Interface mutations in a minibinder designed against Anti-CBASS protein 2

The starting design was a helical minibinder of 73 residues, modelled with its second, third and fourth helices against a largely helical face of Anti-CBASS protein 2 from Pseudomonas phage JBD67.

Target sequence: MDNQHRKIAGYRELTQDDIDLMNRVKAVGAELLALQAALAGRLSTDLEVKQAAAKASKLAPEHESSPECVELRRFLAAEPLRWAAIAKTDIQTGVMALVRAIAQPEGC

Starting design: SLSEEEEEALEELRSLAERLLEADDKEEAEKIREEFNDLWFDSSNKVNYYIYIEPEFDKIMNKVMKKYREEDQ

Co-folded model of the target and the binder:
């Protein structure tokens, strides 16, 4: 007879190994979210600096070929702030999905 | 069952998730999302688990995750 692990309706008792893995997942996820926040902050500052540099670099409104204007346009076209925001969502949902995979909930 | 402290955390998470779904302002939604994530990460493993085994809360979380992804596209 195989060992039968009876599950309580709506709640499965977590083993110590489950708890340890959940804690590791949450710790790594939190660290990665902190790096994401740092990157997003740096990119926001970079945008402000590049905007100011482009504005200061213009000889006349029709001459927007300065290296600073070219760099600003490159930066905006890459949309790095949008990708950082996508990463935040993906990390959050990935951490929650891993925790769910460890928990293995079942409906009643 | 959950301790009193754990029940309070779960109720707060539920409240934040509901407010996130109802938020029309992008900046308000982002603030609520950050509060939810901070609390979720600070909460016990039982609380993290319970958001998935309570059927109504699980429905809310699925909608929240879908809303996050749609806002980032």
């Amino acid at each position: 007879m195989d060992n039968q692990h009876r599950k309580i309706a709506g709640y499965r008792e977590l083993t110590q190994d489950d708890i340890d893995l959940m804690n590791r997942v949450k710790a790594v996820g939190a660290e990665l979210l902190a790096l994401q926040a740092a990157l997003a902050g740096r990119l926001s500052t970079d945008l402000e600096v590049k905007q100011a540099a482009a504005k200061a670099s213009k000889l006349a409104p029709e001459h927007e070929s300065s290296p600073e204007c070219v760099e600003l346009r490159r930066f905006l076209a890459a949309e790095p702030l949008r990708w950082a925001a996508i990463a935040k969502t993906d990390i959050q949902t990935g951490v929650m999905a891993l925790v769910r995979a460890i928990a293995q909930p079942e409906g009643c | 069952s959950l301790s009193e402290e754990e029940e309070e955390a779960l109720e707060e998470l539920r409240s934040l998730a509901e407010r996130l779904l109802e938020a029309d302002d992008k900046e308000e939604a982002e603030k609520i999302r950050e509060e939810f994530n901070d609390l979720w990460f600070d909460s016990s493993n039982k609380v993290n688990y319970y958001i998935y085994i309570e059927p109504e809360f699980d429905k809310i979380m699925n909608k929240v995750m879908k809303k996050y992804r749609e806002e980032d596209q």

On helix 2 of the binder, F36 lay against target M96, W40 against target K26, V95, M96 and V99, and F41 against a patch around target G29 and L33. Nearby, binder R33, E34 and N37 made polar contacts with target T89, K88 and Q92, respectively. Helix 3 reached the target loop carrying Y11 and R12, while helix 4 ran past target R100, T93 and T89.

All structures and outcomes described here were computed, and none was measured in an assay. Each round mutated the best binder so far, called the parent, and was judged against it.

Round 1 combined R33K, Y52L and D72K, and predicted binding was about the same. On helix 3, leucine touched target V99 but could not replace the tyrosine's hydrogen bond to the backbone of target M96. Both lysines gave up bonds to target T89, with binder K72 lying against target W83 and I86 in a shifted pose. New contacts may have offset the losses, and the parent was kept.

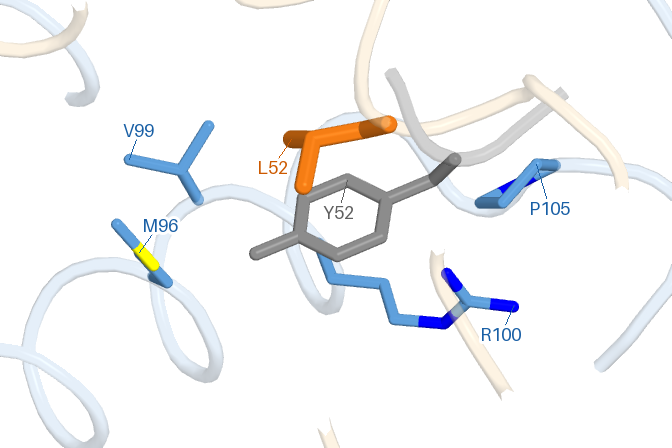
Y52L beside target M96, V99, R100 and P105, with the old side chain in gray, the new one in orange and target residues in blue. The close-ups each come from a single predicted structure, whose polar contacts are dashed; the text counts only contacts that most of the models share.

In round 2, R33K, Y52F and I53V left predicted affinity essentially unchanged and were set aside. Binder K33 again missed target T89. Phenylalanine lacked the hydroxyl for the backbone bond but kept a ring against target M96, V99 and R100, while the shorter valine retained target Y11 and lost target P105.

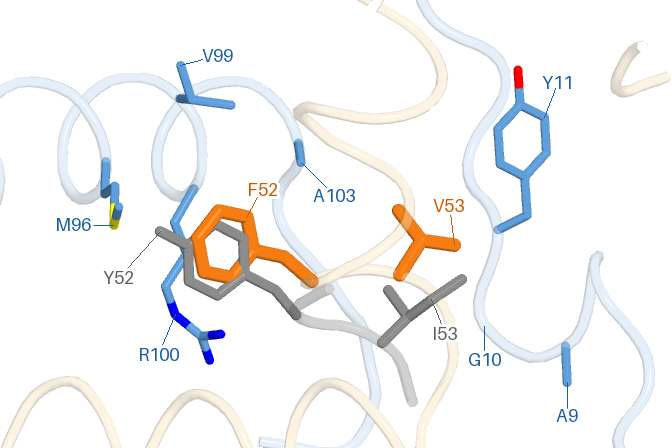
Y52F and I53V among target Y11, M96, V99 and R100.

Round 3 tested R69L alone, with no appreciable effect on predicted binding. On helix 4, a hydrogen bond to target T93 gave way to nonpolar contact with the same residue. Threonine offers both a hydroxyl and a methyl group, which may explain why either partner served. The parent retained arginine.

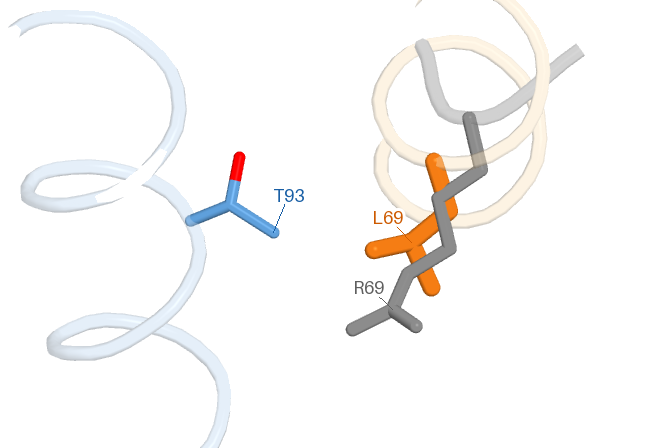
R69L beside target T93, with the old binder overlaid on the new pose.

Round 4 introduced N45S, I53S and Q73R, giving a better predicted binder that became the parent. On helix 3, S45 preserved the asparagine's contacts with target M22 and N23, whereas S53 only grazed target Y11 and no longer reached target P105. The terminal R73 gained a backbone hydrogen bond with target R82. That bond may have contributed, but the three effects could not be separated.

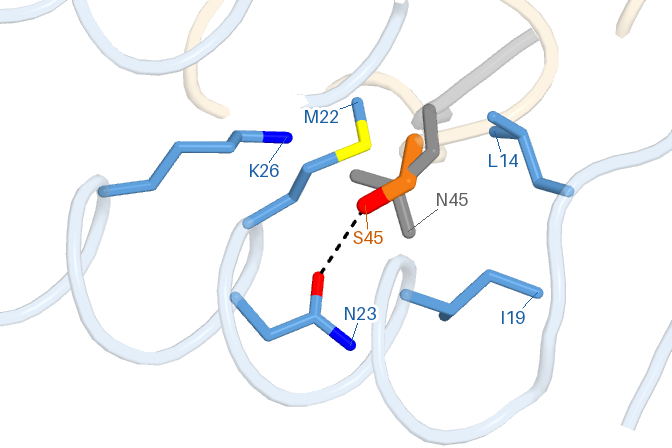
N45S near target L14, I19, M22 and N23.

With R33N, F57V and R73E in round 5, predicted affinity fell, and the parent stood. The short asparagine lost the arginine's bonds to target T89 and Q92, and E73 lost the bond to target R82. Binder position 57 had no consistent target contact in either form, so any effect there was probably indirect. The pose also shifted, separating binder F36 from target M96.

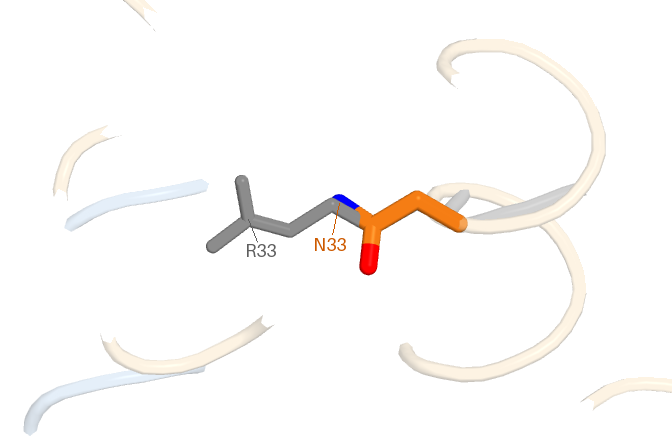
R33N, with the old binder overlaid on the new pose and no target residue close enough to draw.

Round 6 made the single mutation Y68M, and predicted binding was stronger. On helix 4, the tyrosine had only brushed target T89, and methionine made similarly light contact with target T89 and T93. A flexible chain may fit there more easily than a rigid ring, although the contacts did not explain the gain. M68 was carried forward.

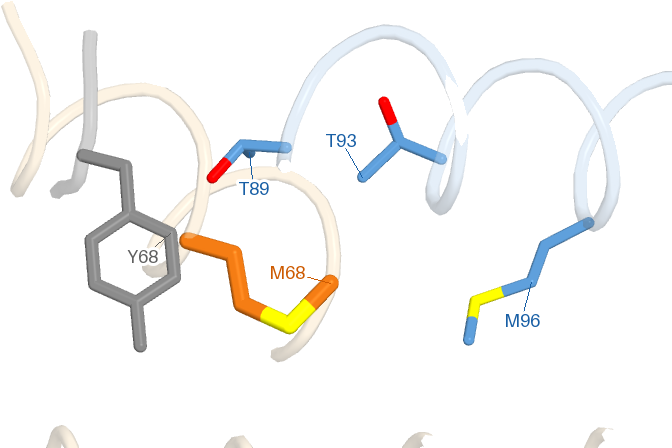
Y68M near target T89, T93 and M96, with the old binder overlaid on the new pose.

In round 7, S44D and S45Y raised predicted affinity, and both entered the parent. Binder position 44, in the loop before helix 3, stayed at the fringe of target K26. Y45 gave up the serine's hydrogen bond to target N23 and spread across target L14, I19 and M22. Covering this hydrophobic patch with a ring was the likelier source of the gain, though it was not tested alone.

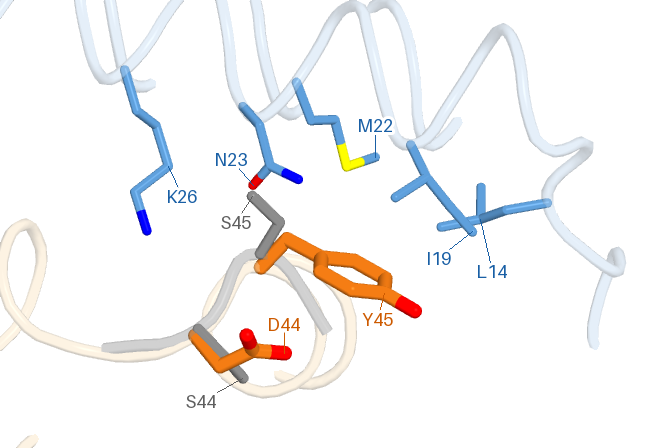
S45Y and S44D beside target L14, I19, M22, N23 and K26.

Round 8 paired R33K with Y52F and produced a comparable predicted binder, which was not retained. This time lysine kept the hydrogen bond to target T89. F52 lost the backbone bond to target M96 but stayed against target M96, V99 and R100, suggesting that the ring supplied much of what this site needed.

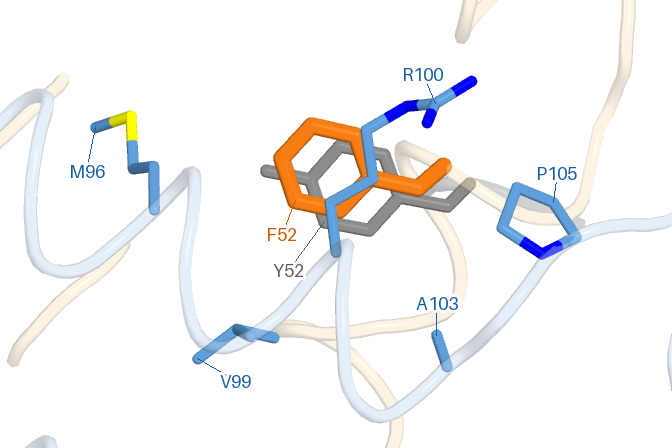
Y52F among target M96, V99, R100, A103 and P105.

Y52F returned with M65F in round 9, and predicted binding was slightly weaker. F52 again lacked the backbone bond. On helix 4, F65 touched target T93 and M96 but lost the methionine's contact with target A97, and binder R73 parted from target R82 and D90. Since Y52F had been tolerated in other combinations, the rigid ring at 65 was the more plausible cause. Neither mutation was kept.

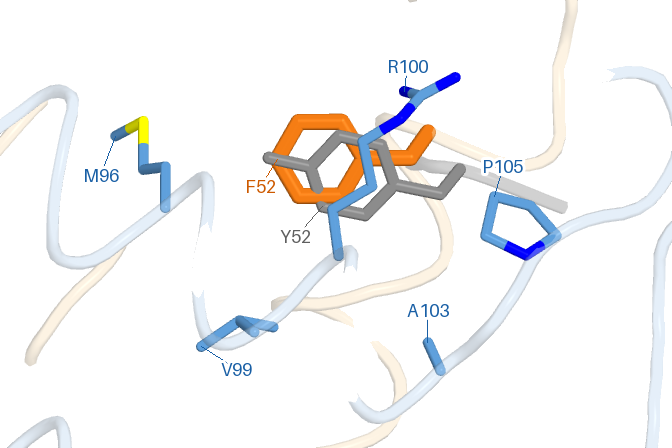
Y52F with target M96, V99, R100 and P105 around it.

Round 10, with S53F and D58Q, gave a poorer predicted binder and left the parent in place. F53 touched target Y11, as serine did in this parent. On helix 4, the neutral Q58 exchanged a salt bridge with target R100 for packing against it and a bond to the backbone of target G107. Either the lost charge pair or the added bulk at 53 could have been responsible.

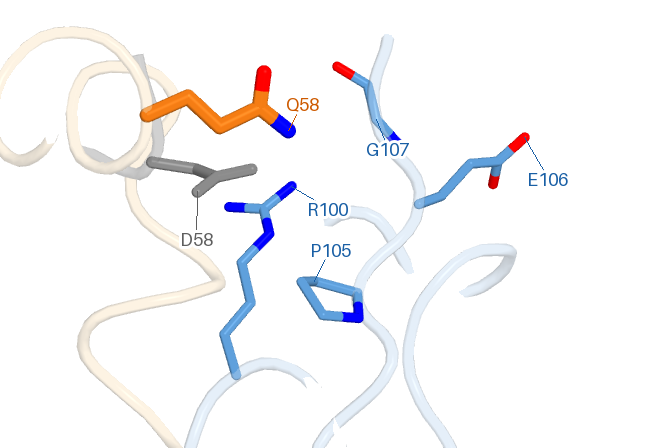
D58Q near target R100, P105, E106 and G107.

Round 11 brought W40F and R73Q, and predicted affinity held level, so neither was adopted. The smaller ring on helix 2 stayed on target M96 and V99 but withdrew from target K26 and V95, while binder M61 gained contact with target M96. Q73 lost the arginine's links to target R82 and D90, which therefore appeared dispensable in this combination.

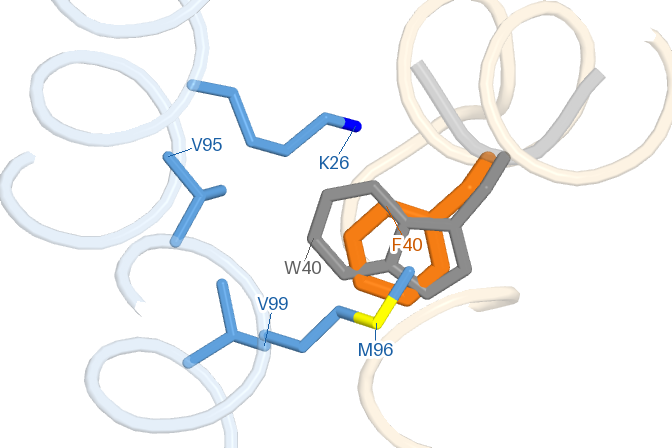
W40F beside target K26, V95, M96 and V99.

In round 12, W40Y and Y45W made little difference to predicted binding. Y40 retained only target M96, whereas W45 covered target L14, I19 and M22 and extended to target N23. Both sites may accept several aromatic side chains, or a loss at one may have cancelled a gain at the other. The parent was unchanged.

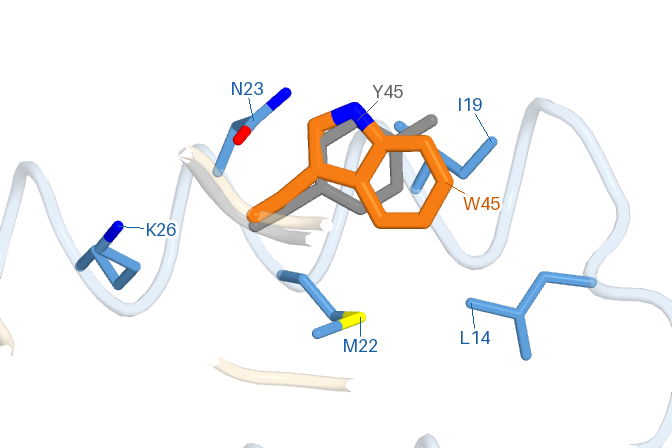
Y45W beside target L14, I19, M22 and N23.

Round 13 combined Y49D, D58S and M68N; predicted binding was similar, and the parent remained. On helix 3, D49 traded a bond to the backbone of target R12 for one to target Y11. S58 hydrogen bonded to target R100 in place of the salt bridge, and N68 bonded to target T93, which methionine had simply rested against. These substitutes may have compensated, suggesting that a charge at 58 was not essential.

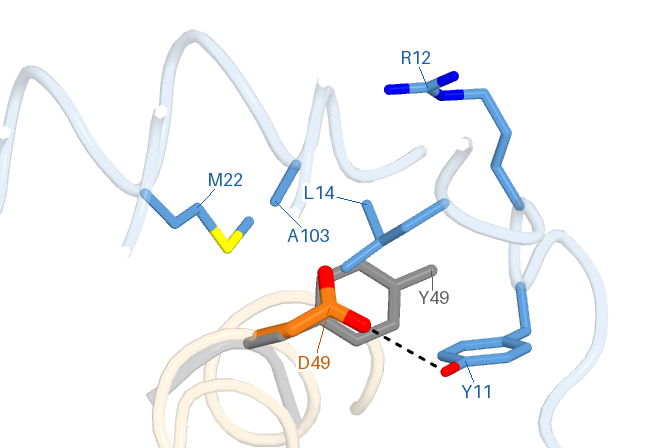
Y49D among target Y11, R12, L14, M22 and A103.

With W40F and Y50Q in round 14, predicted affinity rose, and the variant became the parent. F40 again narrowed its contacts to target M96 and V99, and binder M61 again met target M96. On helix 3, Q50 dropped the tyrosine's faint contact with target Y11. The contrast with round 11 could reflect either Y50Q or the retention of binder R73, and the contacts did not settle which.

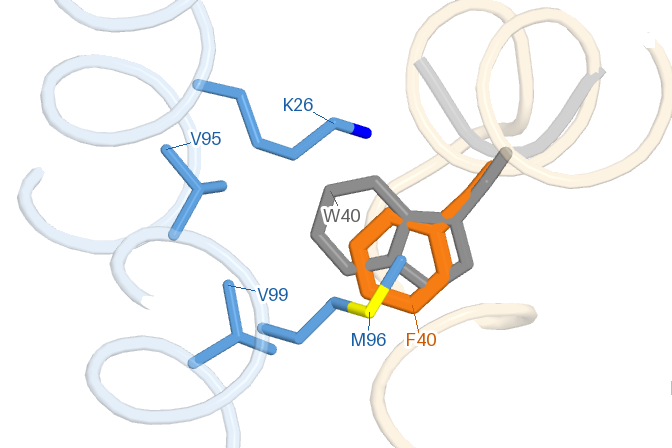
W40F with target K26, V95, M96 and V99 around it.

Round 15 tried R33K, Y52F and S53I, which left predicted binding much as it was. K33 kept the bond to target T89 but not to target Q92, and F52 lost its backbone bond to target M96. Isoleucine restored contact with target Y11 and P105, yet the added packing brought no net benefit in this combination, and the set was dropped.

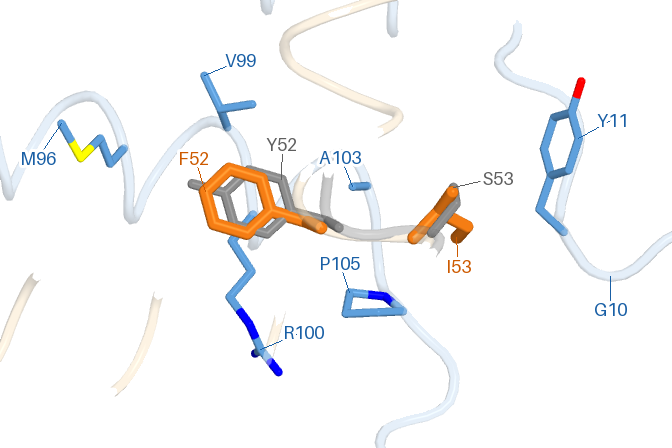
Y52F and S53I near target Y11, M96, V99, R100 and P105.

In round 16, S43W and Y45L made predicted binding far weaker and were discarded. In the parent, the backbone of loop residue S43 bonded to target K26, and Y45 covered target L14 and I19. The variant could not be placed reliably on the target, so its contacts were unknown. A bulky tryptophan may have disturbed the loop, leucine may have covered the patch poorly, or both.

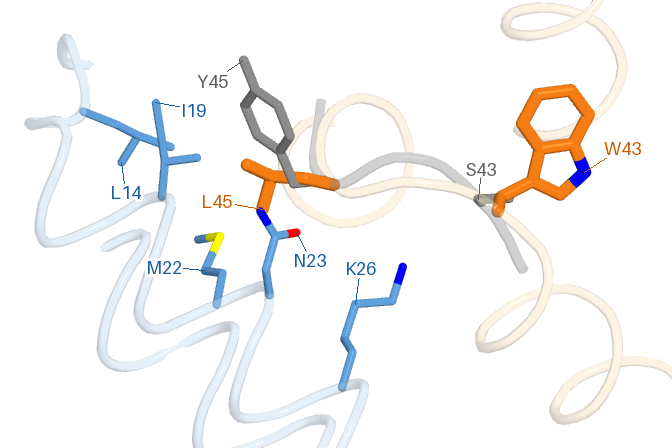
Y45L and S43W with target L14, I19, M22, N23 and K26.

Round 17 made D44S and Y49H, and predicted binding was slightly stronger, so both were kept. The restored serine remained marginal to target K26. H49 preserved the tyrosine's bond to the backbone of target R12 and its contacts with target Y11, L14 and A103, losing target M22. Binder S53 gained a main-chain hydrogen bond with target G10, so the smaller ring may have let helix 3 settle against this loop.

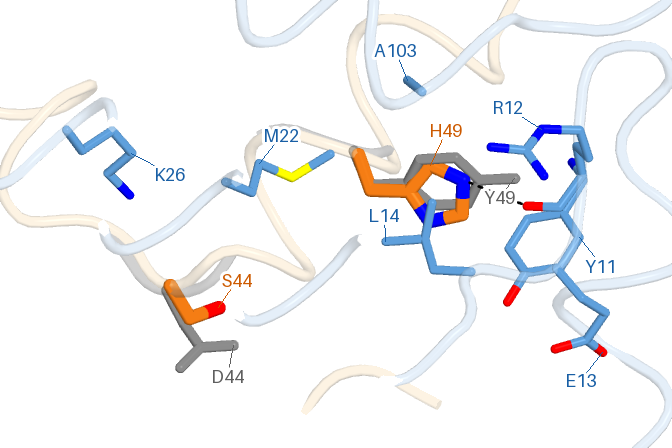
Y49H and D44S near target Y11, R12, L14, K26 and A103.

This variant was the best of the series, a far better predicted binder than the starting design, with a confidently modelled interface. It differed from the start by W40F, N45Y, Y49H, Y50Q, I53S, Y68M and Q73R.

Final design: SLSEEEEEALEELRSLAERLLEADDKEEAEKIREEFNDLFFDSSYKVNHQIYSEPEFDKIMNKVMKKMREEDR

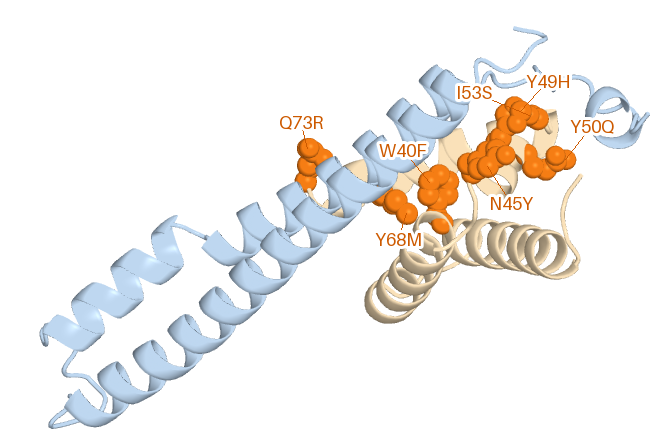
The whole final complex, with the target in pale blue, the binder in pale orange and side chains that differ from the start as orange spheres.

Taken together, the predictions favored a hydrophobic center around target M96, supplied by binder F36, F40 and Y52 and by methionines at 61, 65 and 68, with F41 covering the neighboring patch around target G29 and L33. They also favored an aromatic residue at binder position 45 over target L14 and I19, and a ring able to hydrogen bond at 49 beside the backbone of target R12. Small or polar residues sufficed at 50 and 53. Of the gains, only that from methionine at 68 was isolated by a single mutation.

Around this center, the favored designs kept polar contacts from binder R33, E34 and N37 to target T89, K88 and Q92, from binder S43 and N48 to target K26, and from binder D58 to target R100. The combination expected to hurt most was tryptophan at 43 with leucine at 45. The predictions also disfavored R33N with F57V and R73E, S53F with D58Q and, slightly, M65F with Y52F, each as a set whose individual members could not be blamed with certainty.